# Fitting a minibinder to a Shewanella cyclic diguanosine monophosphate-binding protein

The surface this binder covers lies near the C-terminus of a cyclic diguanosine monophosphate-binding protein from Shewanella. It is mostly helical, with exposed hydrophobic side chains bordered by charged and polar ones.

The target sequence is: MDERRKFSRILFDTKATLSGDGMQWETRILDLSLNGALLEAPAAFAPASDSLLLSFTLPDSDVEVQMQALIAHQKPGMIGLTCQHIDVESISHLRRMVELNLGDASLLNRELENFIESHEKGD

The starting binder, 74 residues long, is: SSSEEEFYDLALEILAIYLKRYRGDPRRALRRFTRFLRRYFGEDLSIEKIREVHRRAIEYLRKNGYDFYDFSFQ

Modelled complex:
């Protein structure tokens, strides 16, 4: 795997919380996009459901982003999430953060197209 | 609020993507765009926000030369 080609998206390395069914796990976001997230696998991770709330605070701010997500895959030490639902305030903050980390408007447009495509069905 | 304005800006960017995707069929683009917003944002997308998106979408279509007489956001 060529890590240099993915570097612009790995810049987001921050603490996060997964929660569901009264349980909570602390983790870290390894990679973040409009479509979902790649996380470190939390210690003793045993969710009752594949649907979890991902929460994290933007760097240098009090703004919290919340995303309802589905576990899309698990790899040794990592969990891949797909965005299921996100509120209006959170998506605006997430979009802004992705834009700042990419630094290129054309890359942001491609991320937005992928976001739309992943939530379109059969078109 | 600045967060709300950012949402409307995002909505218009999404609309532009749908118009590009369905270049020959702007009615289908608008229908799919509206469906995407309602499906993805659900309960957070109040009737007031939908109406404001609609007003901004009509203005965007005017600026980009689309015919308005068949467009409806309900």

Binder helix 1 runs across the site from target V88 to E120, while helix 2 and the following loop reach target I86, D87, F115 and H119. Nothing here has been measured: structures and binding effects alike come from computation. Each round mutates the best design so far, which we call the reference.

## Round 1: Y40N

Binder Y40, on helix 2, lies against target C83, I86, F115 and H119. The predicted effect of Y40N is an increase in binding, and the mutation is kept.

N40 retains only the H119 contact, while binder R21 gains a salt bridge to target E120. Perhaps the bulky ring keeps the helices from settling comfortably.

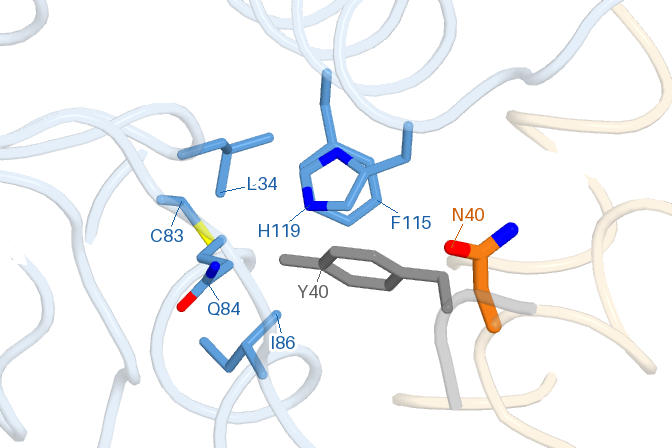
Y40N, with the old side chain gray, the new one orange, and target residues including C83, I86, F115 and H119 blue. Throughout, dashed lines are the polar contacts of just the one model drawn; some don't hold up in repeat predictions, and the text doesn't count them.

## Round 2: I14L and F41W

Binder I14, on helix 1, touches target I116, and F41, on helix 2, meets target D87, V88, I91 and F115. Modelling places I14L with F41W above the reference, so both carry forward.

L14 reaches target L112 as well. W41 keeps the old ring's partners and adds a hydrogen bond to the target's I86 backbone, presumably through its indole NH. Either mutation could be responsible, since neither is tried alone.

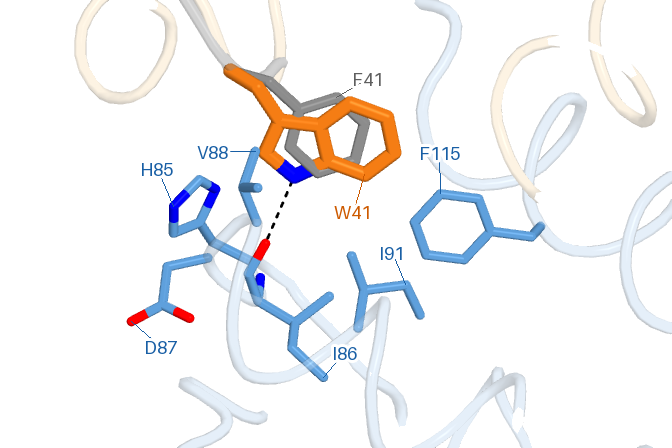
F41W beside target I86, D87, V88, I91 and F115.

## Round 3: Y60F

Binder Y60 sits on helix 3 without lasting contact with the target. With Y60F, the complex is predicted to form about as readily, and the reference stands.

F60 also stays off the interface, so the missing hydroxyl probably matters little here.

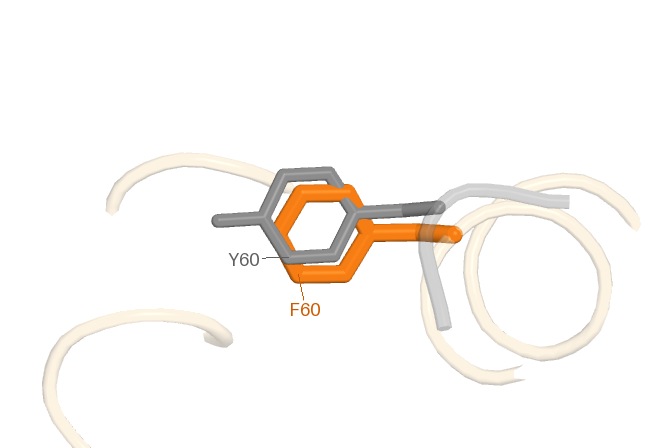
Y60F, with no target residue near enough to draw.

## Round 4: E6A

On helix 1, binder E6 rests against target S92 and R96 and hydrogen-bonds to H93. Under E6A, predicted binding is essentially unaffected, and E6 stays.

Alanine touches only S92, but binder S3 picks up a hydrogen bond to H93 and binder R35 pairs with target D123. These may offset the loss.

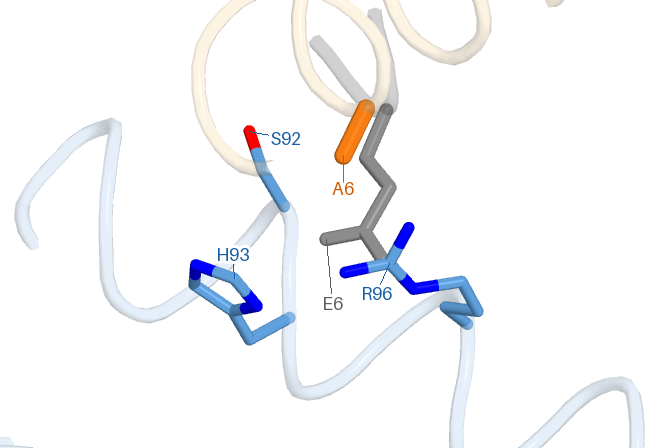
E6A beside target S92, H93 and R96.

## Round 5: R21M

Binder R21, on helix 1, forms a salt bridge with target E120. The computed effect of R21M is a decrease in binding, so arginine remains.

Neutral methionine finds no stable partner. Binder R32 pairs with E120 instead, and binder E6 with target R96, but these bridges apparently cannot replace the original.

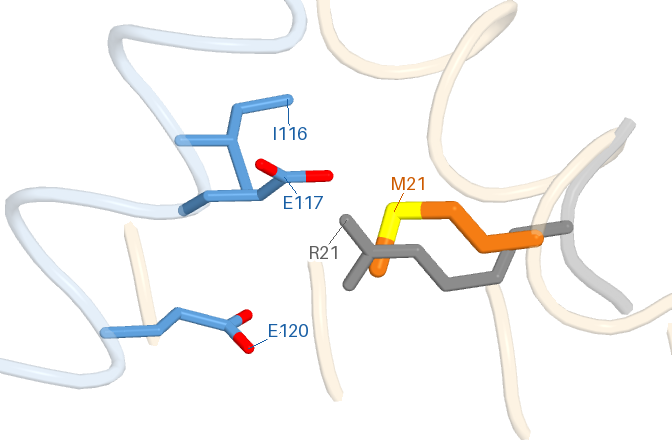
R21M near target I116, E117 and E120.

## Round 6: D44E

In the loop after helix 2, binder D44 touches target V88 and hydrogen-bonds to its backbone. The prediction puts D44E above the reference, and it is adopted.

E44 keeps both interactions and also leans on target D87, despite their shared negative charge. The extra methylene may let the loop sit more easily, though the contacts alone do not settle this.

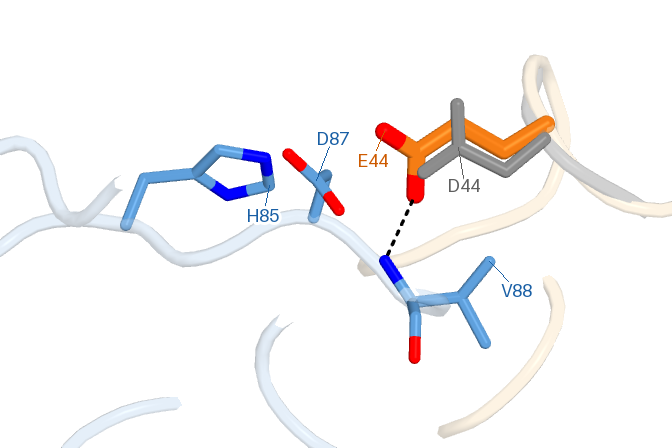
D44E beside target H85, D87 and V88.

## Round 7: F7D

Binder F7, on helix 1, covers target V88. With F7D, the complex is expected to form far less readily, and the mutation is dropped.

D7 hydrogen-bonds to target S92 but leaves V88, and binder E6 loses its own contact with S92. An exposed hydrogen bond is probably poor payment for uncovering a hydrophobic side chain.

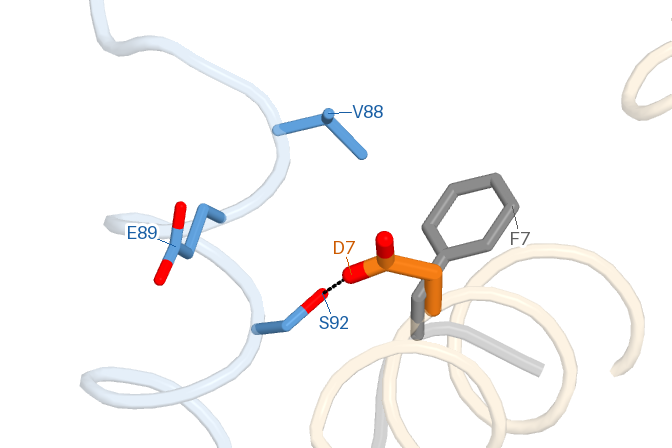
F7D near target V88, E89 and S92.

## Round 8: E44A

Back in the loop, binder E44 touches target D87 and V88 and bonds to the V88 backbone. Under E44A, modelled binding is about the same, so the reference keeps E44.

Alanine only grazes V88, which suggests that glutamate's contacts bring little net benefit, perhaps because repulsion from D87 cancels them. The earlier gain may owe more to removing aspartate than to adding glutamate.

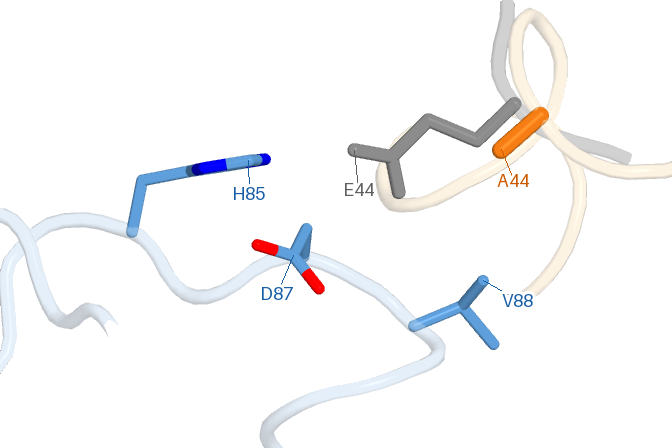
E44A beside target H85, D87 and V88.

## Round 9: E44P

The same binder glutamate, lying against target D87 and V88, now becomes proline. The predicted result is a large decrease in binding, and E44 stays.

The variant cannot be placed reliably on the target, so there are no contacts to read. Since alanine is tolerated, the likely problem is proline's constrained backbone distorting the loop.

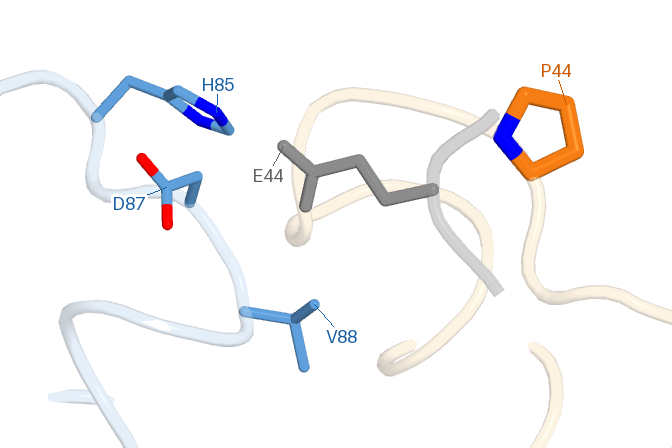
E44P, overlaid on the earlier design's pose, near target H85, D87 and V88.

## Round 10: L10W

Binder L10, on helix 1, nestles against target I91 and R95. Modelling ranks L10W far below the reference, and leucine is retained.

W10 keeps both partners and reaches target F115, while binder E6 comes away from target S92. The indole may be too large for this space, nudging the helix out of position despite the added contact.

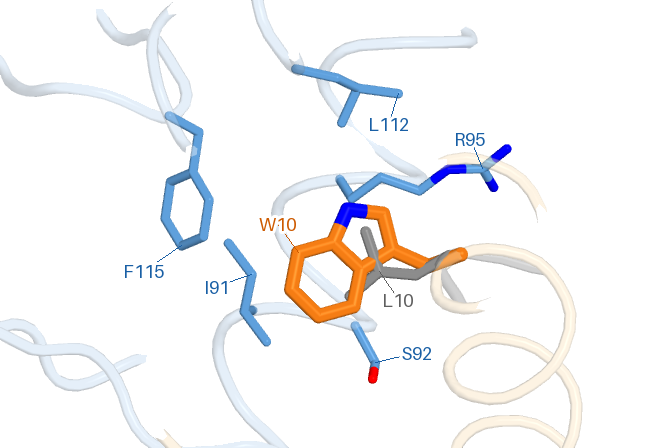
L10W among target I91, S92, R95, L112 and F115.

## Round 11: L14Y

One turn along, binder L14 sits on target L112 and I116. With L14Y, the complex is predicted to form much less readily, so L14 remains.

Y14 adds target F115, but binder F36 loses target H119 and E120, and binder E6 loses target S92. Where isoleucine and leucine fit, a longer ring with a polar tip probably wedges the surfaces apart.

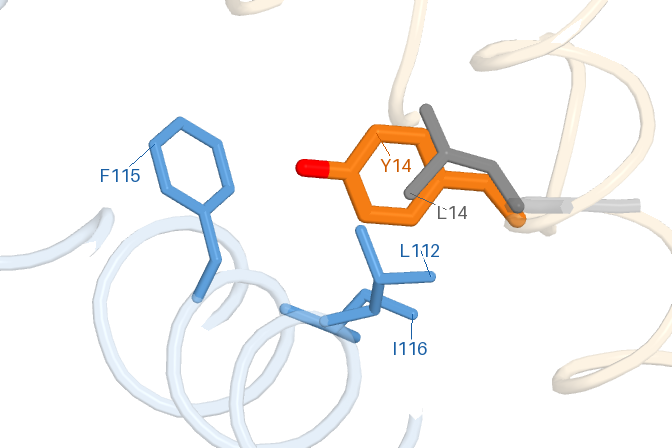
L14Y against target L112, F115 and I116.

## Round 12: I17S

Binder I17, also on helix 1, contacts target L112, E113 and I116. Under I17S, computed binding is far worse, and the mutation is discarded.

Serine merely brushes those residues, and binder L14 loses L112 too. A small polar side chain seems to leave this hydrophobic patch underfilled.

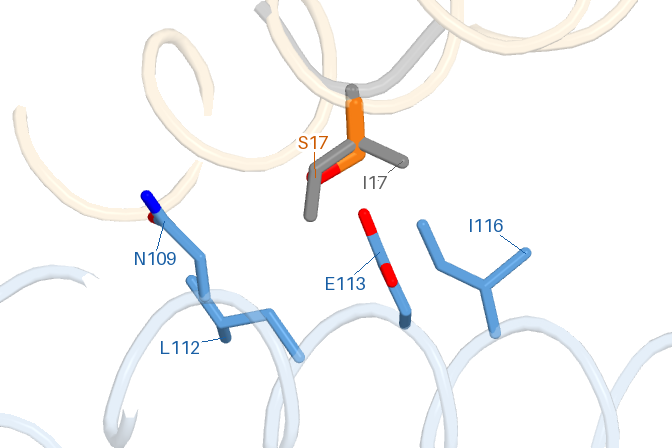
I17S near target N109, L112, E113 and I116.

## Round 13: Y18K

Next along the helix, binder Y18 lies on target I116 and hydrogen-bonds to E120. The modelled effect of Y18K is a large drop in binding, so tyrosine stays.

K18 makes a salt bridge with E120 but gives up I116, and binder L14 slips off target L112. Charge pairing apparently cannot make up for the lost hydrophobic packing.

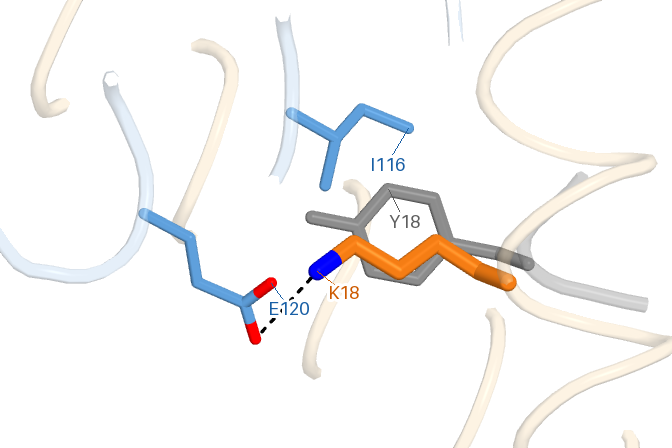
Y18K beside target I116 and E120.

## Round 14: I50L

Binder I50, on helix 3, has no persistent target contact. The prediction places I50L above the reference, and it is carried forward.

L50 stays off the target too. Elsewhere, binder E6 and Y18 gain packing against target H93 and E120 respectively, binder L10 leaves target I91, and binder E44 moves away from the like-charged target D87. Repacking within the binder could be responsible, but the contacts give no direct explanation.

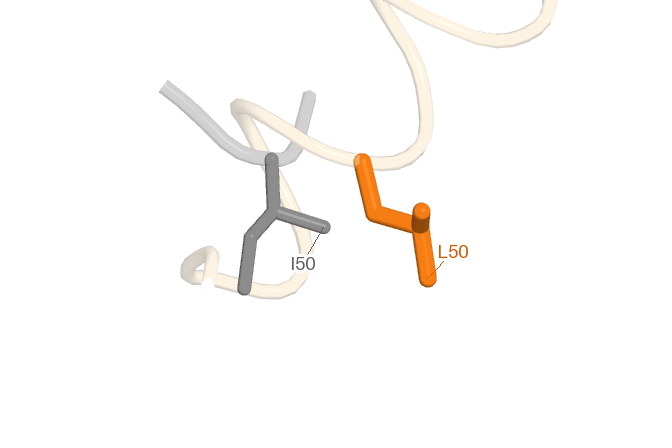
I50L, with the old binder overlaid on the new pose and no target residue near enough to draw.

## Round 15: E13S

Binder E13, on helix 1, forms a salt bridge with target R95, touches L112 and sits near the like-charged E99. With E13S, the complex is expected to form less readily, and glutamate is kept.

Serine scarcely reaches R95 or L112. The lost bridge and packing seem to outweigh both the relief from E99 and a new hydrogen bond between binder Y60 and target N109.

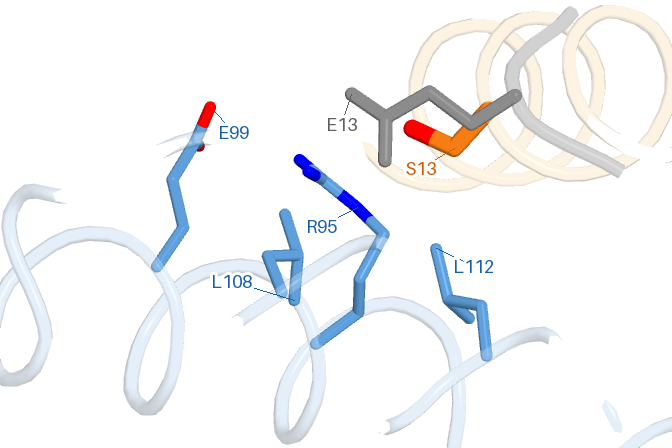
E13S near target R95, E99, L108 and L112.

## Round 16: Y18F

Binder Y18 now rests on target I116 and E120 and hydrogen-bonds to the latter. Under Y18F, predicted binding is worse, and the reference is unchanged.

F18 holds on to I116 but loses E120. The penalty is smaller than with lysine, suggesting that the ring does much of the work and the hydroxyl adds to it.

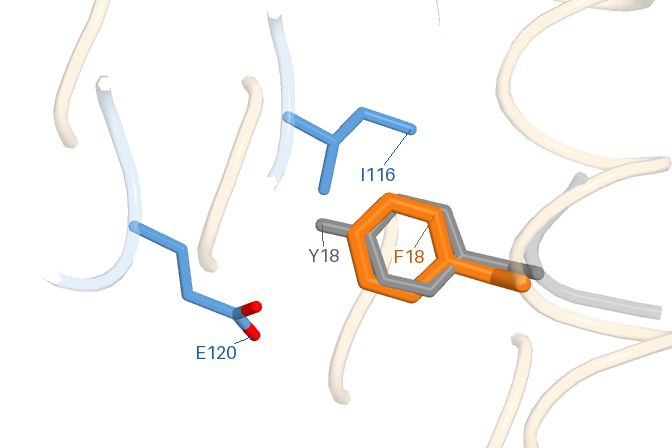
Y18F beside target I116 and E120.

## The design with I14L, Y40N, F41W, D44E and I50L

The best design is the one from round 14. It is predicted to bind far better than the start, with a confidently modelled interface.

Its sequence is: SSSEEEFYDLALELLAIYLKRYRGDPRRALRRFTRFLRRNWGEELSIEKLREVHRRAIEYLRKNGYDFYDFSFQ

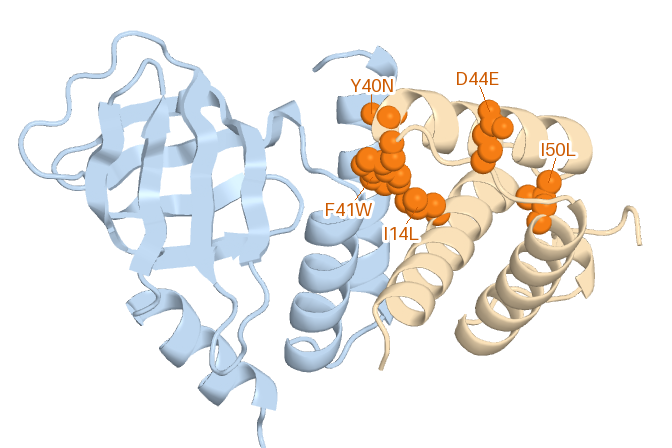
The whole final complex, with the target pale blue, the binder pale orange and side chains that differ from the start as orange spheres.

## What this target wants

The predictions favor a closely fitted hydrophobic face on binder helix 1: F7 on target V88, L10 against target R95, and aliphatic L14 and I17 over target L112 and I116. On helix 2, aromatic F36 and W41 cover target F115 and its surroundings, although F36 is never varied and W41 is tested only alongside L14.

Around that face, they favor an acidic binder residue at 13 for target R95, and tyrosine at 18 and arginine at 21 for target E120. They also prefer asparagine to tyrosine at binder position 40 and leucine to isoleucine at 50, and accept glutamate or alanine at 44.

They argue against large rings at binder positions 10 and 14, trading packing at 7, 17 or 18 for polar or charged side chains, and proline at 44.